Our target is a bacterial DUF4280 domain-containing protein.

Target sequence: MGKNNEFVIDGATIKCSMGDKSASLKVTSNFSVYIKNKRVATALDCTNVNMMPPLVTFGTCKPYKAVPPPGCLCTFIPTGPWRGTYAKKTIGGKKVLIGSSYLICPRAAGKISITKTGQ

Starting antibody Fv: VH: EVQLVQSGAEVKKPGASVKVSCKASGYTFTYYVIHWVRQAPGQGLEWIGGIDPLYGVAYYRRKFQGRVTMTADTSTSTVYMELSSLRSEDTAVYYCARNGDPYQPAPLYFYYWGQGTLVTVSS VL: DVQVTQSPSSLSASVGDRVTITCRSSQSITDDFGDNLLSWYLHKPGKAPQLLIYDASDRLSGVPDRFSGSGSGTDFTLTISSLQPEDFATYYCLQNLDGRYTFGQGTKVEIK

Computed backbone of the complex, before any changes:
Amino acid sequence: MGKNNEFVIDGATIKCSMGDKSASLKVTSNFSVYIKNKRVATALDCTNVNMMPPLVTFGTCKPYKAVPPPGCLCTFIPTGPWRGTYAKKTIGGKKVLIGSSYLICPRAAGKISITKTGQ
Amino acid sequence: EVQLVQSGAEVKKPGASVKVSCKASGYTFTYYVIHWVRQAPGQGLEWIGGIDPLYGVAYYRRKFQGRVTMTADTSTSTVYMELSSLRSEDTAVYYCARNGDPYQPAPLYFYYWGQGTLVTVSS
Amino acid sequence: DVQVTQSPSSLSASVGDRVTITCRSSQSITDDFGDNLLSWYLHKPGKAPQLLIYDASDRLSGVPDRFSGSGSGTDFTLTISSLQPEDFATYYCLQNLDGRYTFGQGTKVEIK
Repeated sequence: MGKNNEFVIDGATIKCSMGDKSASLKVTSNFSVYIKNKRVATALDCTNVNMMPPLVTFGTCKPYKAVPPPGCLCTFIPTGPWRGTYAKKTIGGKKVLIGSSYLICPRAAGKISITKTGQ
Repeated sequence: EVQLVQSGAEVKKPGASVKVSCKASGYTFTYYVIHWVRQAPGQGLEWIGGIDPLYGVAYYRRKFQGRVTMTADTSTSTVYMELSSLRSEDTAVYYCARNGDPYQPAPLYFYYWGQGTLVTVSS
Repeated sequence: DVQVTQSPSSLSASVGDRVTITCRSSQSITDDFGDNLLSWYLHKPGKAPQLLIYDASDRLSGVPDRFSGSGSGTDFTLTISSLQPEDFATYYCLQNLDGRYTFGQGTKVEIK
């Protein structure tokens, strides 16, 4: 897991608890605040355009692995925003992600977590 | 408001089948798996399986594999659980359940429950 | 499927007693993130099951602090540090590794 207090930046590694592949986070919600020359992620970086790859993001979905494609493949449903954000900092009114931030996938009851913050 | 409303009580003989319905409202039906849980008299809770209404696909606890079929009808926002080759030990209250909303404190766990359907299997 | 064995099946205790209920899984229920996918529910007659503890040790907001969960891998406990009259209920553990669920058989807690 990424560090709980560490801010998340563009290119962070994310993984779904029900998936078999990691993905990358693309930051589109903030163009002004940087750490290590990468944009800082906010709670609104929570849609398909923020998931790299944007389709079949986390690979095969474990509960459905015996189902023929496309039923077995990850279908990300953007129900955002990210949860567990940093309580004390915003960027333009948007809450900032930390290593303990997560999303929930309702299709498989999966938890999408940050495994590397990009720092 | 999320609601899960189940069909009424059933009395069946051994060897028959039963089909219990669960009508969902108050949310986007195809976004969430509906699970089935039962409780036999004097016994604990038992998960039977779950169905993804988006693709109409289900997965089951191994002990029920081959006897249970779950289906979904997206036009009526209703899931069905059919249990065949009934035995007296299948007498139970059958519940449908859904996980919490993504913004609730523990969204990975069963939060919304149907009212339960008593199925009695007797000769 | 993951097997889950809960013990004891029932117990009687007095108000103020410390109560411990155990739950053992047939395999590790730790996910790829290191989270222990074990929850504890309280179930009273005529009511829906009520979540107490999730992820083995995290108490749901509003649950009294006399309830605590611990354990990892395959061995988990629910502890009630000072039993109260309202704690009469049946308690269940629930595992959910890989989106598949197994309840323990339940522990009925009776107040003497």

Every structure and binding effect here is a computed prediction, not a measurement.

## Trial 1: H:V57M

We begin with H:V57M in CDR-H2, and predicted binding is weaker. (H: and L: mark the antibody's heavy and light chains, target residues have no prefix, and each chain is numbered sequentially.) Valine rests against Y64 and V67. Methionine may be too long for that spot, but the variant cannot be placed reliably, so this is a guess. The starting design remains our baseline, the best design so far.

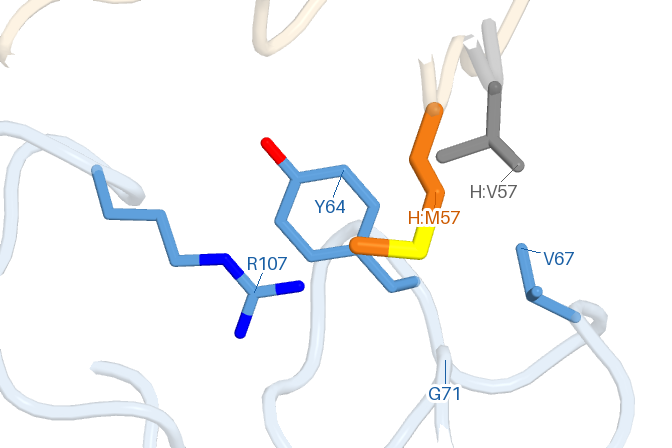
H:V57M near Y64, V67, G71 and R107, with the old side chain gray, the new one orange and target residues blue. Each close-up shows one of several predicted models, with close polar atoms joined by dashes; the text goes by what most predictions agree on, which may be fewer bonds.

## Trial 2: H:Y55K and L:F33D

Now we make two substitutions, H:Y55K in CDR-H2 and L:F33D in CDR-L1, and get stronger predicted binding. H:Y55 hydrogen-bonds to T75, whereas lysine lies against T75 and reaches the backbone of G71 and L73, whose carbonyls suit its amino group. L:F33 covers M1, K15, C16, S17 and S113; aspartate exchanges that packing for a salt bridge with K111.

Elsewhere, the backbone of H:T30 gains a hydrogen bond to R107, H:P102 leaves I104, and H:Y103 loses its bonds to the backbone of T79 and G80. We cannot credit either substitution alone, and both enter the baseline.

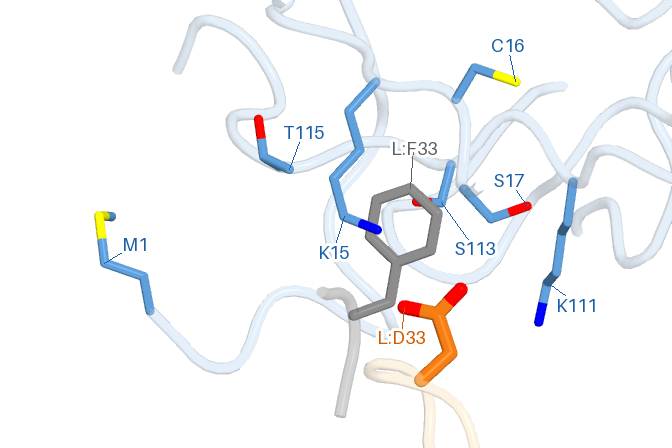
L:F33D with M1, K15, C16, S17, K111 and S113.

## Trial 3: H:Y31M

With H:Y31M in CDR-H1, predicted binding is stronger, and we keep it. Both side chains lean on I77, so the contacts don't explain the gain. Perhaps flexible, nonpolar methionine fits a branched isoleucine better than a rigid ring does.

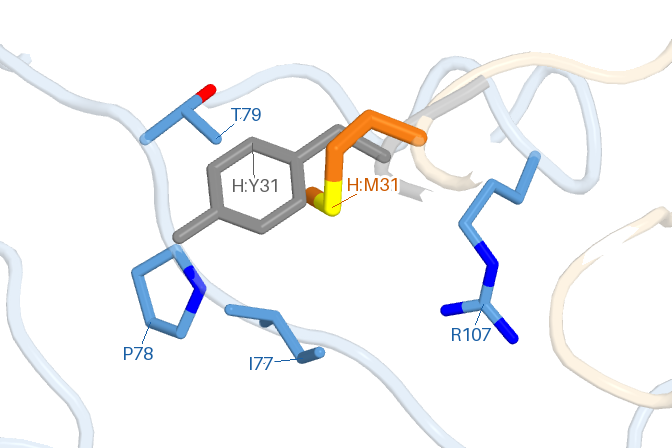
H:Y31M beside I77, P78, T79 and R107.

## Trial 4: L:N96G

L:N96G, in CDR-L3, leaves predicted binding about the same. Neither residue makes lasting contact with the target, so removing the side chain presumably costs the interface little. The baseline keeps asparagine.

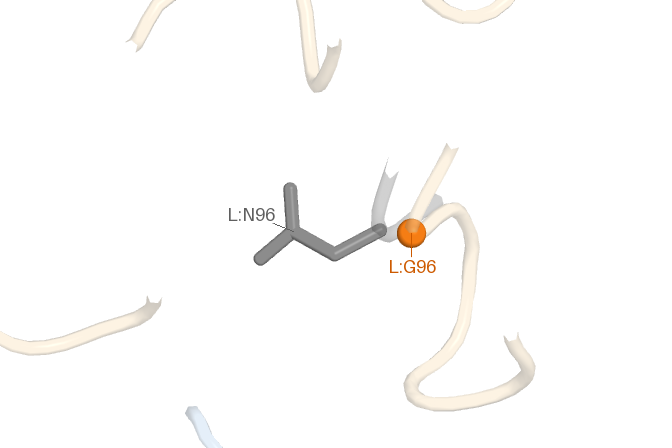
L:N96G, with no target residue close enough to draw.

## Trial 5: H:D52N

Back in CDR-H2, H:D52N makes predicted binding much weaker. The aspartate sits against Y64 and forms a salt bridge with R107. Asparagine has nearly the same shape but no charge, which points to the salt bridge, although we have no trustworthy pose to check. Aspartate stays.

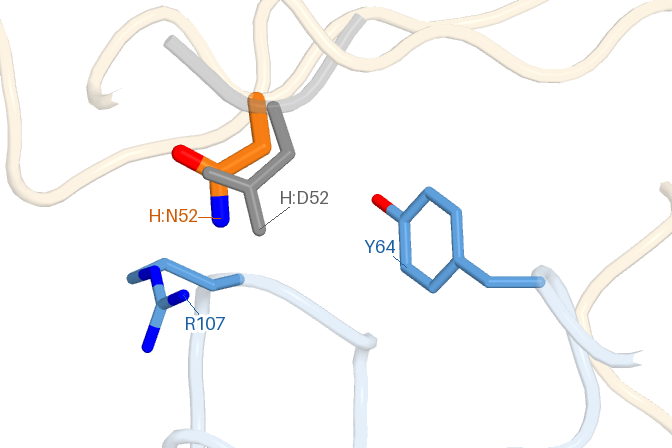
H:D52N laid onto the earlier design's pose, with Y64 and R107.

## Trial 6: L:G99A

We add a methyl group in CDR-L3 with L:G99A, and predicted binding is essentially unchanged. Glycine only grazes M18, P63 and A108, while alanine settles against M18 and P63. The extra packing brings no clear benefit, so we stay with glycine.

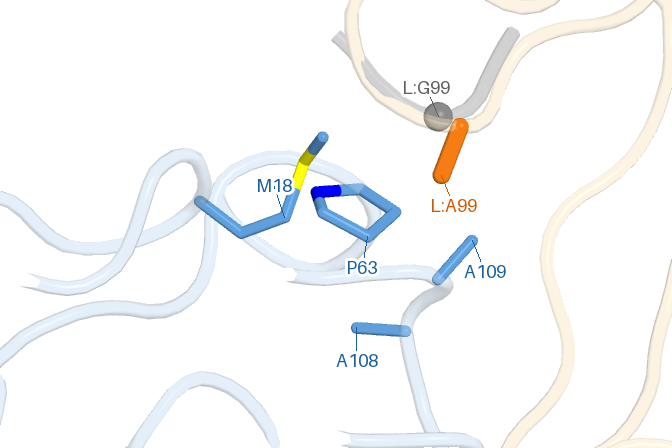
L:G99A among M18, P63, A108 and A109.

## Trial 7: L:G99N

At the same position, L:G99N gives weaker predicted binding and is dropped. Yet asparagine presses on M18, P63 and A108 and hydrogen-bonds to the backbone of A108. Contacts alone would mislead us here. Since alanine is tolerated, a larger, polar group may cost more in crowding or lost hydration than it recovers.

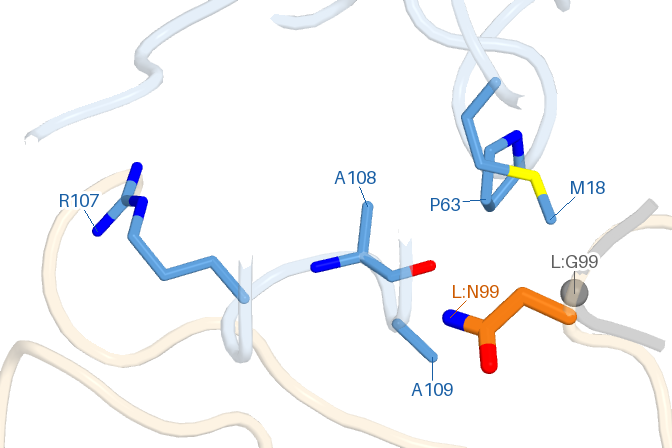
L:G99N with M18, P63, R107, A108 and A109.

## Trial 8: H:Y59I

H:Y59I in CDR-H2 makes little difference to predicted binding. Isoleucine lies against P63 and Y64 as tyrosine does, suggesting that this patch takes nonpolar surface without requiring a ring. Tyrosine remains in the baseline.

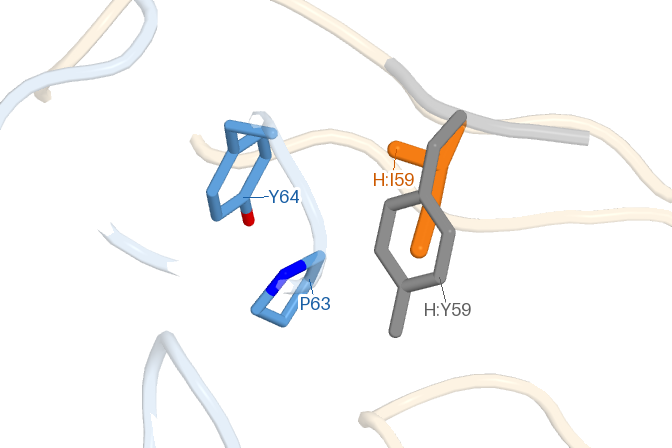
H:Y59I next to P63 and Y64.

## Trial 9: L:D35N

When we remove a charge from CDR-L1 with L:D35N, predicted binding holds steady. The salt bridge to K111 dwindles to a glancing contact, so this ion pair seems to contribute little, unlike the one at H:D52. The substitution is not carried forward.

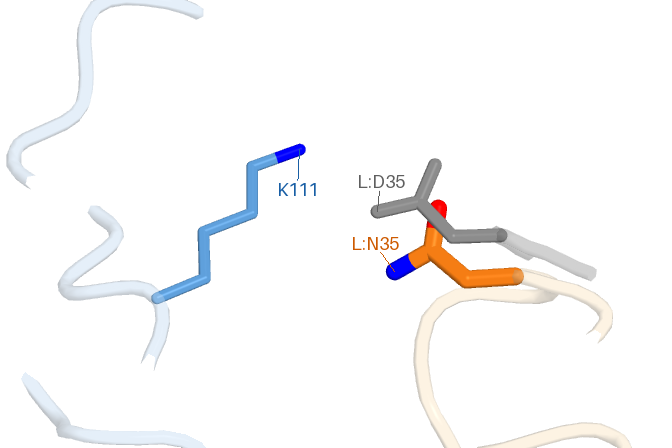
L:D35N beside K111.

## Trial 10: H:D52Q

Next comes H:D52Q, and predicted binding is far weaker. Again we get no dependable pose. Neither neutral amide, short or long, replaces the aspartate beside Y64 and R107, which supports the idea that its charge matters. We keep H:D52.

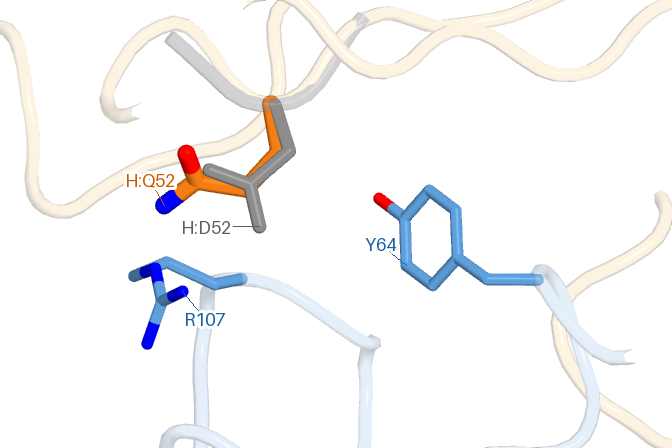
H:D52Q laid onto the earlier design's pose, with Y64 and R107.

## Trial 11: H:L54E

Nearby in CDR-H2, H:L54E weakens predicted binding, so leucine stays. Leucine lies along R107; glutamate keeps that contact and adds a salt bridge, so the contacts offer no obvious reason. With H:D52 already paired to R107, another carboxylate may repel its neighbour or be costly to strip of water.

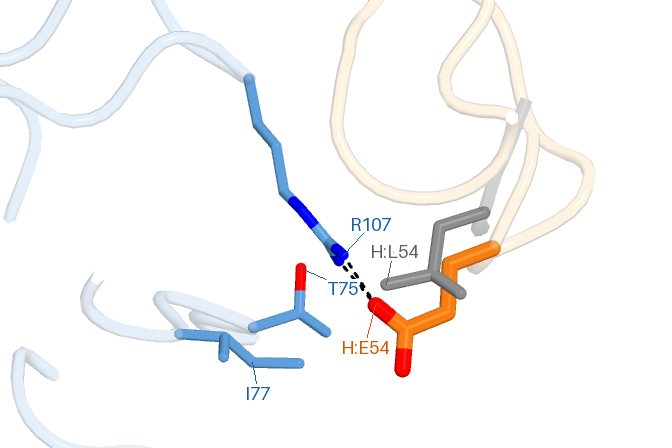
H:L54E with T75, I77 and R107.

## Trial 12: H:Y32N

After H:Y32N in CDR-H1, predicted binding is much as before. Tyrosine rests on P106, which the smaller asparagine hardly reaches. That ring contact appears dispensable, but removing it gains nothing, and the baseline stands.

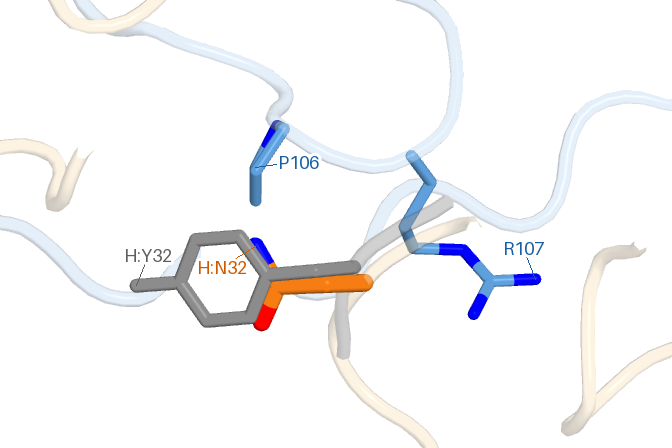
H:Y32N near P106 and R107.

## Trial 13: H:K55P

We revisit CDR-H2 with H:K55P and find weaker predicted binding. In the current baseline, lysine lies against Y64 and T75 and hydrogen-bonds to the backbone of G71 and L73. Proline merely brushes R107. It has neither the reach nor a hydrogen-bond donor, and it may also constrain the loop. We retain lysine.

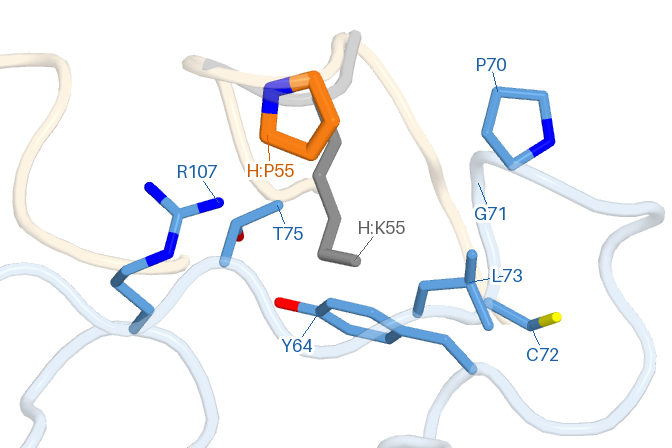
H:K55P with Y64, G71, L73, T75 and R107.

## Trial 14: L:D32F

L:D32F in CDR-L1 produces no clear change in predicted binding. The aspartate, paired with K15 at the start, now only skims M1. Phenylalanine gains packing against S17 and S113, but neighbouring L:D33 loses a salt bridge it makes with K15 in this baseline. These effects may cancel, and we leave the substitution behind.

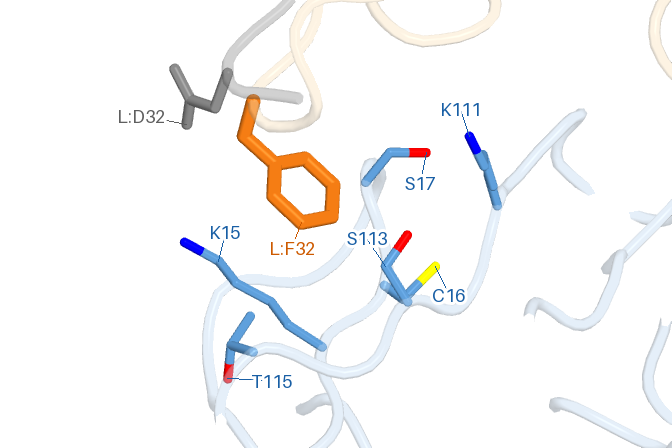
L:D32F near K15, S17, K111 and S113.

## Trial 15: H:P102Y and L:D98F

Here H:P102Y in CDR-H3 comes with L:D98F in CDR-L3, and predicted binding is weaker. Tyrosine preserves proline's backbone hydrogen bond to R83, adds packing against G80, P81 and R83, and bonds to the backbone of P81. Phenylalanine still touches K62 but cannot form aspartate's salt bridge with it. H:M31 also loses contact with I77. The losses may outweigh the new contacts, but we cannot separate the substitutions, and neither is kept.

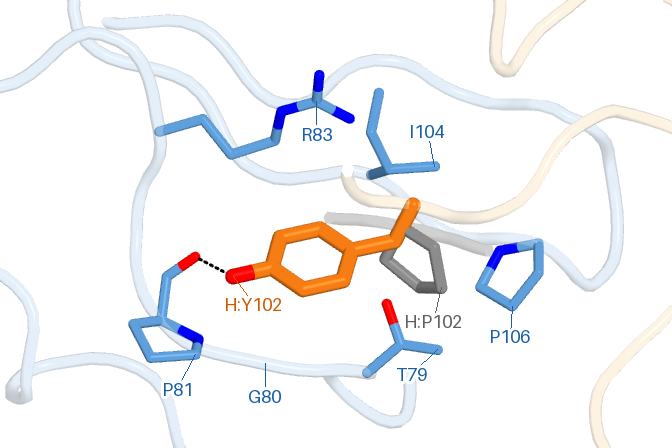
H:P102Y with T79, G80, P81, R83, I104 and P106.

## Trial 16: L:D98L

On its own, L:D98L makes predicted binding much weaker. Aspartate both packs against K62 and pairs with its charge, while leucine makes only faint contact with M18, K62 and P63. This suggests that the lost charge also hurts in the previous trial, where retained packing or the new tyrosine may soften the effect. L:D98 stays.

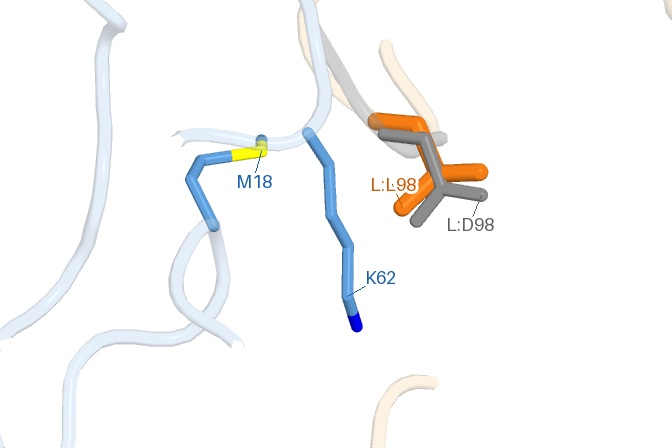
L:D98L beside M18 and K62.

## Trial 17: H:V33T

In CDR-H1, H:V33T yields stronger predicted binding and joins the baseline. Threonine is shaped like valine and keeps its packing against R107, while its hydroxyl adds a hydrogen bond to that residue's backbone. The likely advantage is a polar contact gained with no extra bulk.

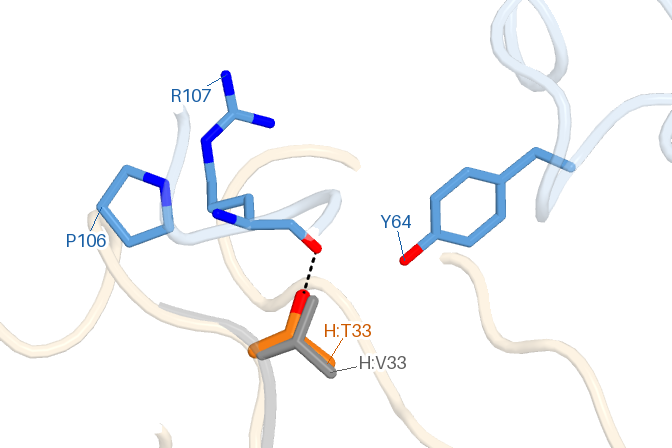
H:V33T with Y64, P106 and R107.

## What this target wants

Our best design carries H:Y31M, H:V33T, H:Y55K and L:F33D. Its predicted binding is much stronger than at the start, and its interface is modelled with confidence.

Final sequence: VH: EVQLVQSGAEVKKPGASVKVSCKASGYTFTMYTIHWVRQAPGQGLEWIGGIDPLKGVAYYRRKFQGRVTMTADTSTSTVYMELSSLRSEDTAVYYCARNGDPYQPAPLYFYYWGQGTLVTVSS VL: DVQVTQSPSSLSASVGDRVTITCRSSQSITDDDGDNLLSWYLHKPGKAPQLLIYDASDRLSGVPDRFSGSGSGTDFTLTISSLQPEDFATYYCLQNLDGRYTFGQGTKVEIK

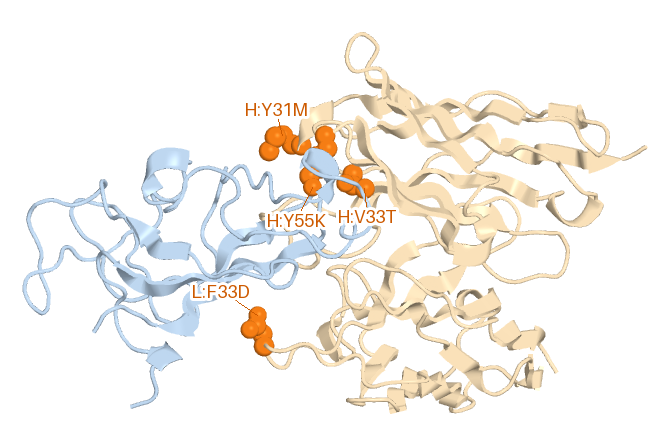
The whole final complex, with the target pale blue, the binder pale orange and side chains that differ from the start as orange spheres.

So what do the predictions favor? Above all, they favor aspartates at H:D52, facing R107, and at L:D98, facing K62. Around R107, they prefer a small hydroxyl at H:T33 and nonpolar packing at H:L54. They also favor a flexible hydrophobic residue at H:M31 against I77, a long hydrogen-bond donor at H:K55 reaching G71 and L73, and a compact H:V57 beside Y64. CDR-H3 supplies backbone bonds to R83 and packing on P81, I104 and A109, though no trial tests that loop alone.

There is latitude at H:Y32, H:Y59, L:D32, L:D35 and L:N96, at least for the substitutions we have seen. The predictions argue against neutralizing either key aspartate, adding an acid at H:L54, putting proline at H:K55 or methionine at H:V57, and enlarging L:G99 to asparagine. An extra contact does not by itself mean stronger predicted binding.